# Designing a minibinder against a bacterial toxin-antitoxin antidote component

Target, the antidote component of a bacterial toxin-antitoxin system: MNNLFSYPFKIRLLSKEEGGGYLISFPDFNECISDGETPEEAIKNGFDALQETIDALYNKGFSIPEPFSGSKSKNKIASEISEN

Starting binder: DPFEFEILSNGFGEGSEIVIIIPLPDVKSLEEARELLEELRPAIEDFVNSVIALIAKLAGKKLKAEIVSIEPAPDPDDPDKYSLIVHVRLVKIN

This is the structural model for those sequences.
């Protein structure tokens, strides 16, 4: 099984109109998002949501996206890691 | 103040490399980005250490961040914007 912690993620601030807090999203998945009142809570909730998303895809017979399959940052990681 | 950020990794184990991208939406030049980095460096390092410690805890691993470098750069996704690029290596804790 894919390592849950190999998937990239983004944290952004939610506006007052959005209810405040922090949104976590996983770009390799269509709609794998969660939120929290702190970055720590958003991250915890995010990985719970990611696991649930993977389980649902598996149970429905869909393939599980590979890490960096939907991320524009895939080339950035490879380039920057190589330069170190 | 909390930061918006992206975390990019090729794995989460000892020796894994993590890249953290912190957008600087109001910065207009690389020189301004570098000045802001020097002002915020301790806060950025504390933030990165906290986030990595949390993920390590969630992964059940005794790992901590070793911050290899922090450099300003044009944002990889938006050439008119700037970001701080934090290179982290995961190291074992006792």
């Amino acid at each position: 099984m894919n390592n849950l912690f190999s998937y990239p993620f983004k944290i952004r601030l939610l506006s007052k109109e959005e209810g405040g807090g922090y949104l976590i999203s996983f770009p390799d998945f269509n709609e794998c998002i969660s939120d929290g009142e702190t970055p720590e809570e958003a991250i915890k909730n995010g990985f719970d949501a990611l696991q649930e998303t993977i389980d649902a895809l598996y149970n429905k017979g869909f393939s599980i996206p590979e890490p960096f399959s939907g991320s524009k940052s895939k080339n950035k990681i490879a380039s920057e890691i190589s330069e170190n | 103040d909390p930061f918006e950020f992206e975390i990019l990794s090729n794995g989460f184990g000892e020796g894994s490399e993590i890249v953290i991208i912190i957008p600087l939406p109001d910065v207009k030049s690389l020189e301004e980005a570098r000045e802001l980095l020097e002002e915020l460096r301790p806060a950025i390092e504390d933030f990165v250490n906290s986030v990595i410690a949390l993920i390590a805890k969630l992964a059940g691993k005794k790992l901590k961040a070793e911050i290899v470098s922090i450099e300003p750069a044009p944002d990889p996704d938006d050439p008119d914007k700037y970001s701080l690029i934090v290179h982290v290596r995961l190291v074992k804790i006792n």

All structures, and the effect of every sequence change, are computed predictions rather than measurements.

## 1. G11A+P76K

With G11A+P76K, predicted binding to the target gets much worse. In the starting binder, G11 only grazes target S6, and P76 rests against target K76. The variant cannot be placed reliably, so its contacts are unknown. Lysine may be repelled by the target's lysine, and alanine may restrict a loop that needs glycine's freedom.

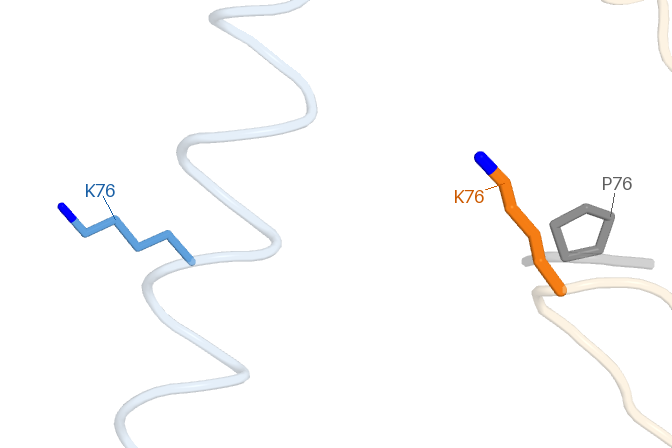
P76K beside target K76, with the old side chain in gray, the new one in orange and the target in blue. Throughout, dashed lines are the polar contacts of just the one model drawn; the discussion ignores those that don't recur across predictions.

## 2. V51E+L58Y

As a result of V51E+L58Y, predicted affinity decreases sharply, again without a dependable pose. Both replacements lie in the binder's first helix, where V51 brushes target I43 and L58 packs against target F5 and K44. A carboxylate and a bulky phenol may both fit this largely nonpolar surface poorly.

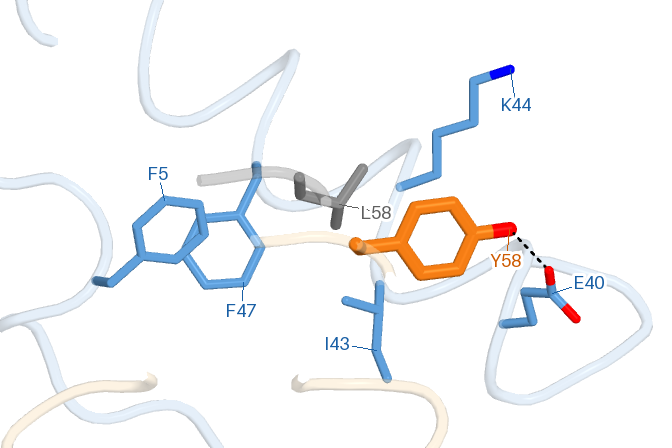
L58Y with target F5, E40, I43, K44 and F47.

## 3. F5L+H87Y

With F5L+H87Y, the binder's modelled hold on the target loosens. In the binder's first strand, leucine keeps the backbone hydrogen bond and packing with target I11 but loses the phenylalanine's contact with target F9. Binder Y87 gives up the histidine's contact with target E80. Binder P2 and E4 also lose contacts, although F3 gains a backbone bond to target L13.

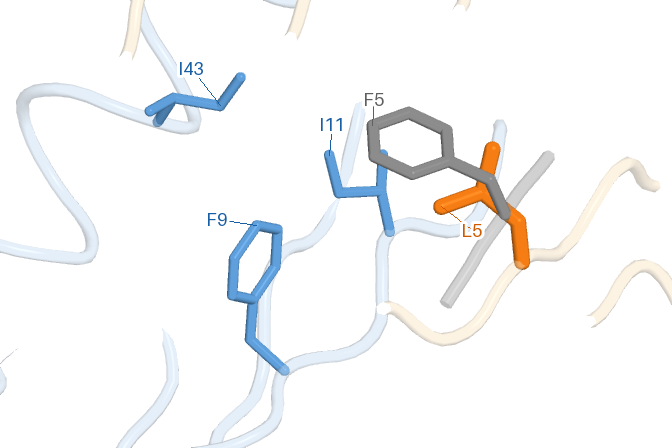
F5L with target F9, I11 and I43.

## 4. P2I+V19H

When it comes to P2I+V19H, binding is predicted to get worse. Binder P2 packs on target Y22, whereas isoleucine finds no lasting partner. Binder H19 reaches target I81, but E4 lets go of target L13 as F3 bonds to it instead. The rigid proline may help set the path of the binder's N-terminus.

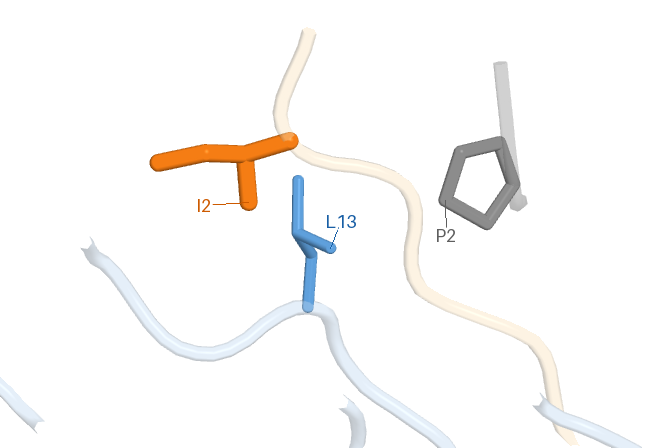
P2I near target L13, with the old binder overlaid on the new pose.

## 5. E6D+I7M+D77E

After E6D+I7M+D77E, predicted affinity holds about level, and the starting binder remains the best design so far. Binder D6 adds a salt bridge to target K74, while E77 pairs with target K10 and K74 and hydrogen-bonds to S73. Binder M7 keeps the isoleucine's backbone bond and packing with target F9. The new charge pairs bring no net benefit, perhaps because water competes for them.

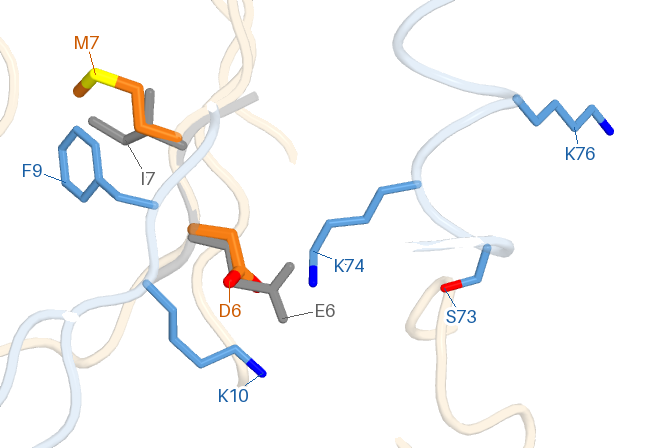
E6D and I7M with target F9, K10, S73, K74 and K76.

## 6. E4F+N10W+I55F

With E4F+N10W+I55F, the predicted hold loosens greatly. Beforehand, binder E4 contacts target R12 and L13, N10 skims target I81, and I55 packs on target F5 and F9. Three large rings may crowd the interface, but no trustworthy pose emerges to show which matters.

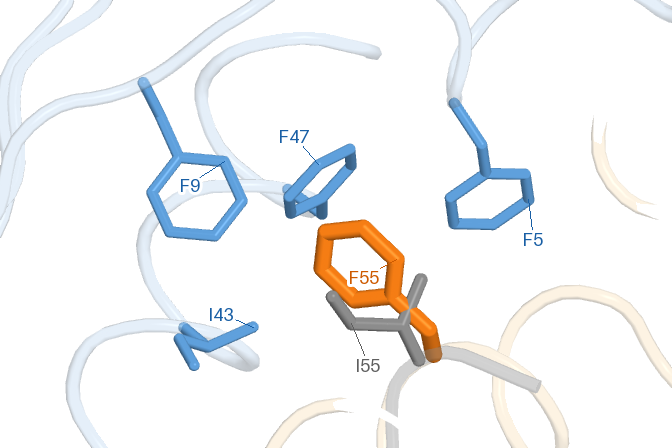
I55F with target F5, F9, I43 and F47.

## 7. E4S+I7V+S9M

With E4S+I7V+S9M, predicted binding gets much better, making this the best design so far. Binder S9 scarcely touches the target, whereas M9 packs against target F5, F9 and F47. Methionine's flexible, nonpolar chain suits such an aromatic cluster and plausibly drives the gain, though it is not tested alone.

Binder S4 keeps the hydrogen bond to the backbone of target L13, and V7 keeps the strand pairing with target F9. Nearby, binder G11 gains a backbone bond to target F5.

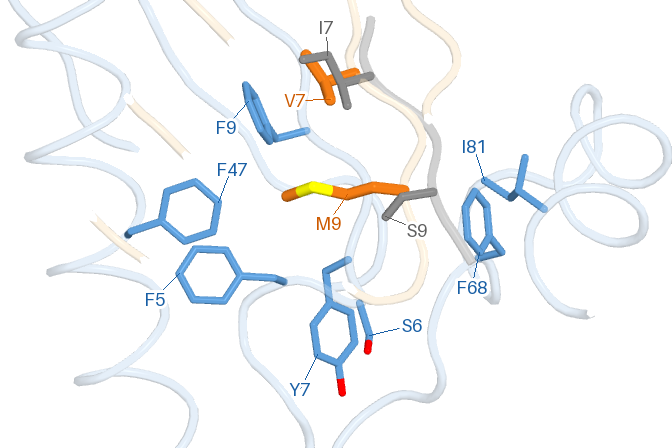
S9M and I7V with target F5, S6, Y7, F9, F47, F68 and I81.

## 8. N10K+I55L

As a result of N10K+I55L, predicted affinity increases, and both replacements are carried forward. Binder N10 hydrogen-bonds to target S6 and touches F68 and S82. The longer lysine lies against target F68, A78, I81 and E83 and bonds to the backbone of A78, so it seems useful for its hydrocarbon stem as well as its polar tip. At binder position 55, leucine keeps target F9 and trades target F5 for F47.

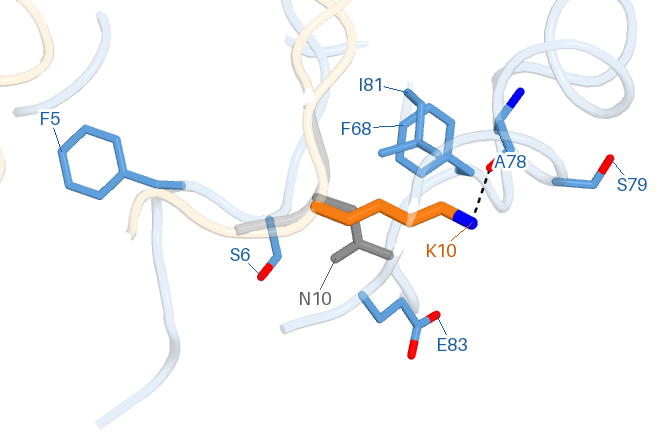
N10K with target F5, S6, F68, A78, S79, I81 and E83.

## 9. I18V+A43E+L54R

With I18V+A43E+L54R, the modelled hold is essentially unchanged, and variant 8 remains the best design so far. Binder positions 18 and 43 make no stable target contact before or after. Binder R54 keeps the leucine's packing on target E40 and I43 but loses K44. Elsewhere, small gains and losses may cancel.

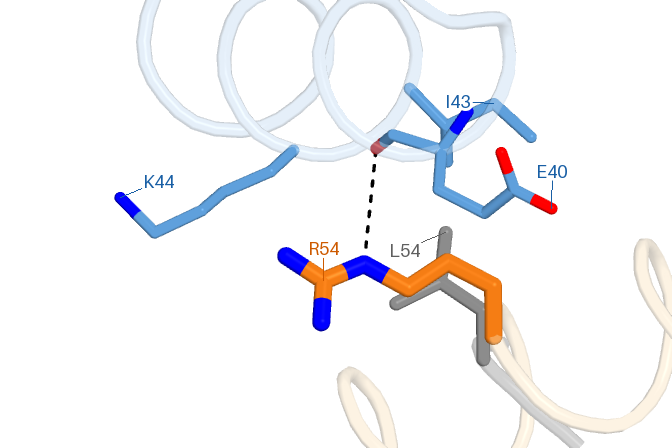
L54R with target E40, I43 and K44.

## 10. S4E+V7I+M9S

When it comes to S4E+V7I+M9S, predicted binding gets much worse. This undoes variant 7 and confirms that its replacements still matter as a group. Binder S9 bonds to the backbone of target F5 but abandons the aromatic cluster, and G11 loses its own bond to that residue. Binder E4 touches target R12 instead of bonding to L13, while I7 makes the same contacts as valine.

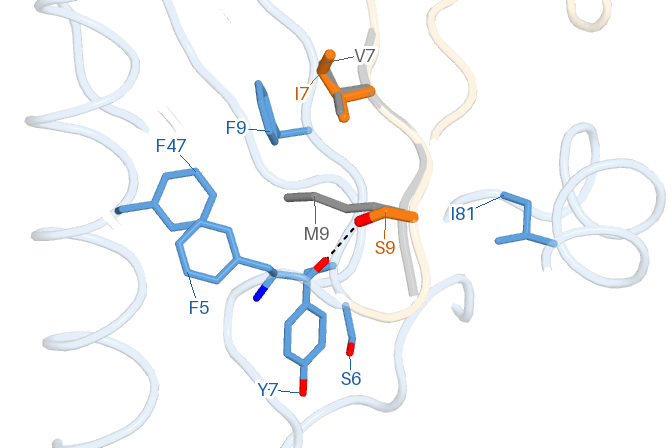
M9S and V7I with target F5, S6, Y7, F9, F47 and I81.

## 11. M9G+L54T+S83V

As a result of M9G+L54T+S83V, computed affinity decreases. Glycine at binder position 9 has no side chain to offer the three target phenylalanines, a likely cost, and the backbone bond from binder G11 disappears again. Binder T54 keeps target E40 and I43 but loses K44. Binder position 83 has no steady target partner either way.

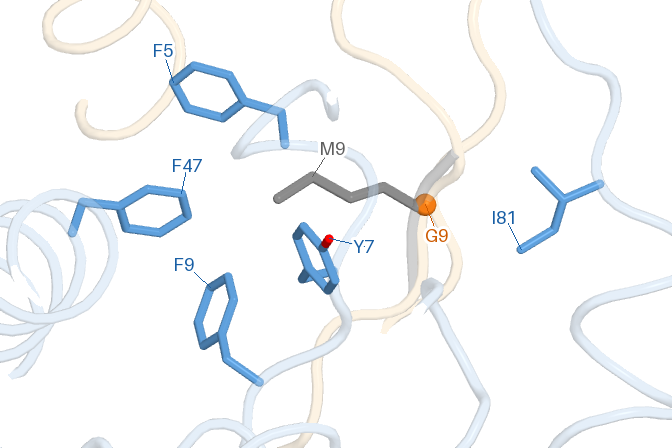
M9G with target F5, Y7, F9, F47 and I81.

## 12. S4M+M9W+K10I

With S4M+M9W+K10I, the predicted hold loosens greatly. Binder W9 retains all three target phenylalanines and adds bonds to the backbone of target F5 and Y7, so its contacts do not explain the drop. The clearer losses are polar: binder M4 lacks the bond to target L13, and I10 loses both the bond to target A78 and the contact with E83.

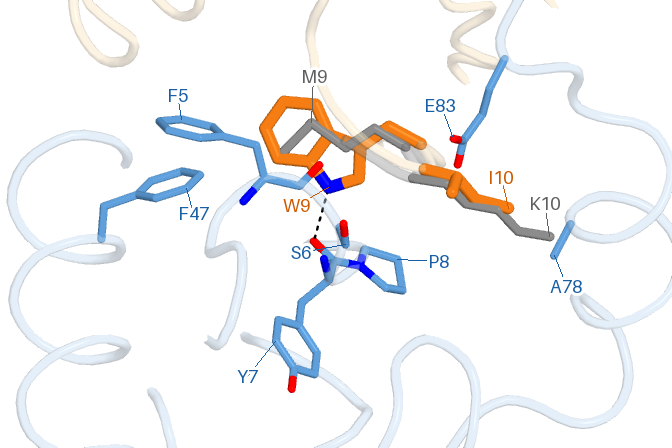
M9W and K10I with target F5, S6, Y7, P8, F47, A78 and E83.

## 13. F47M+V51I+L54R

With F47M+V51I+L54R, binding is predicted to get better, and this becomes the best design so far. One extra carbon lets binder I51 pack on target I43, which valine hardly reaches. Binder R54 preserves contact with target E40, I43 and K44, while M47, like the phenylalanine before it, has no steady partner.

The helix appears to seat more fully: binder S50 bonds to target E40, L55 gains target F5, and L58 gains target I43. Since L54R also appears in the neutral variant 9, V51I is an appealing explanation, but it is not isolated.

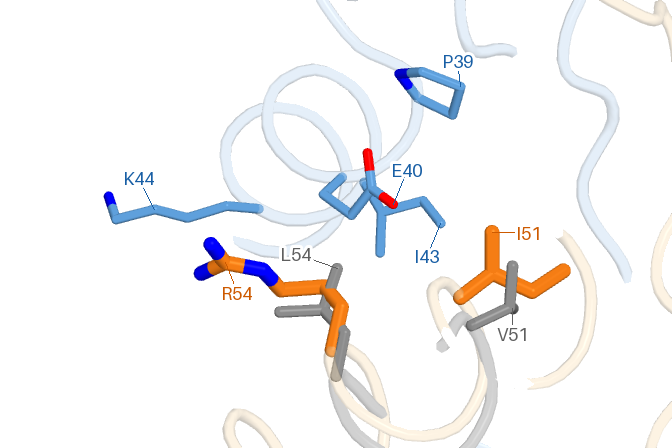
L54R and V51I with target P39, E40, I43 and K44.

## 14. G11Y+S16H+I21W

As a result of G11Y+S16H+I21W, predicted affinity decreases sharply, and the binder adopts a different pose. Binder Y11 loses glycine's backbone bond to target F5 and lies against target M1 and N3. Binder H16 moves from target N84 to N3 and F5, and W21 leaves target K74 to pair with target F9 and I11. These new contacts reflect a rearranged interface, possibly because the original cannot accommodate the larger side chains.

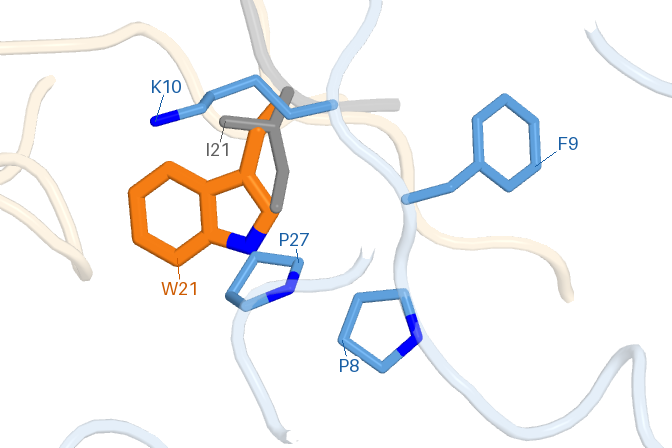
I21W with target P8, F9, K10 and P27, with the old binder overlaid on the new pose.

## 15. F5Q+K10A+S16H

With F5Q+K10A+S16H, the modelled hold loosens greatly and the pose shifts. Binder Q5 loses the phenylalanine's contacts with target I11 and P39, including the backbone bond to I11. Binder A10 keeps none of the lysine's contacts, and H16 exchanges target N84 for F5. Binder S4 and E6 also detach, suggesting that the paired strand comes loose.

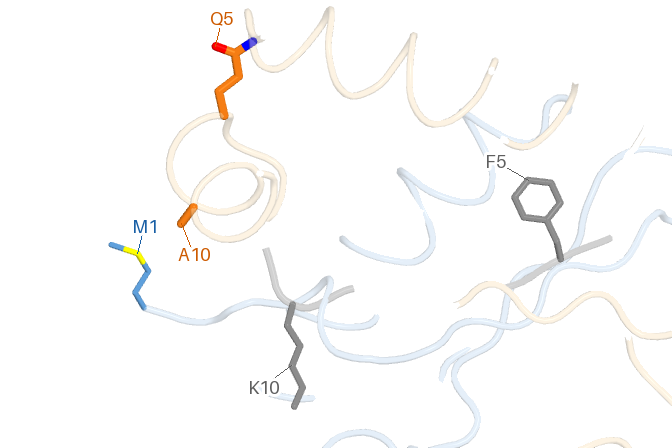
K10A and F5Q with target M1, with the old binder overlaid on the new pose.

## 16. V7L+L55F+L58E

When it comes to V7L+L55F+L58E, predicted binding gets much worse. Binder L7 and F55 keep their predecessors' partners. Binder L58, however, packs on target F5, I43, K44 and F47, while glutamate only grazes K44. Losing that nonpolar cover is the likeliest cause, although crowding by F55 may contribute.

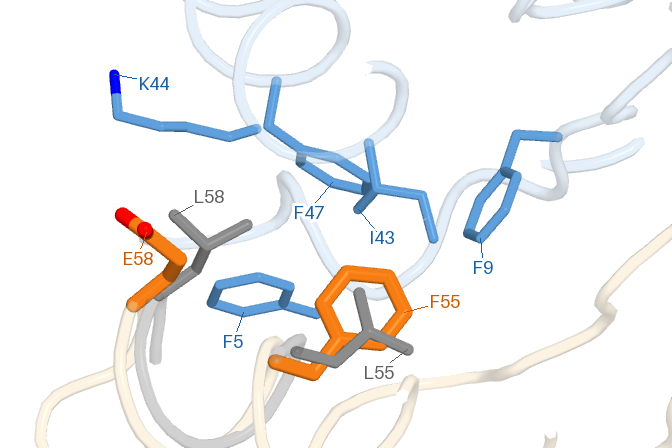
L55F and L58E with target F5, F9, I43, K44 and F47.

## What the predictions favor

The best design overall is variant 13, which carries E4S+I7V+S9M+N10K+F47M+V51I+L54R+I55L. It has a confidently modelled interface and is predicted to bind far better than the starting binder.

Final binder: DPFSFEVLMKGFGEGSEIVIIIPLPDVKSLEEARELLEELRPAIEDMVNSIIARLAKLAGKKLKAEIVSIEPAPDPDDPDKYSLIVHVRLVKIN

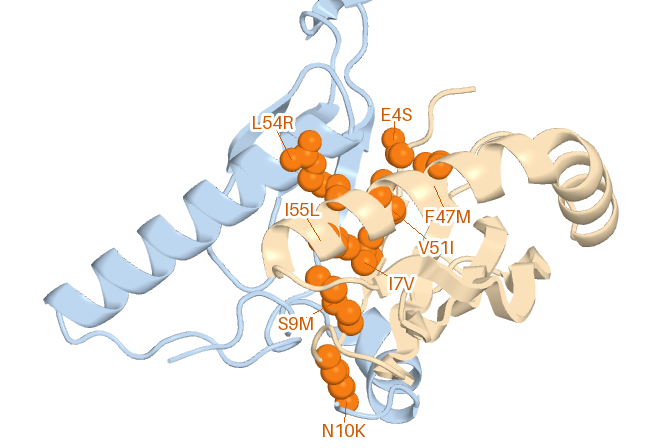
The final complex, with the target in pale blue, the binder in pale orange and the side chains that differ from the start as orange spheres.

The predictions favor a binder strand that pairs with the target's, with binder F5 against target I11 and V7 against target F9. Binder position 7 keeps its pairing with several aliphatic side chains, while position 5 fares best as phenylalanine. The small, polar S4 bonds to the backbone of target L13.

They also favor flexible or aliphatic side chains over target F5, F9, I43 and F47, supplied by binder M9, I51, L55 and L58. Binder position 54, at the charged edge of this patch, accepts leucine or arginine. In the binder's loop, the long, polar-tipped K10 reaches target F68 and A78, and G11 bonds to the backbone of target F5.

Because replacements come in groups, the cautions are inferences. The predictions disfavor acids at binder positions 51 and 58, aromatic rings at 55 and 58, very small or very bulky residues at 9, and replacing G11 or K10. Extra salt bridges to target K10 and K74 bring no clear predicted gain.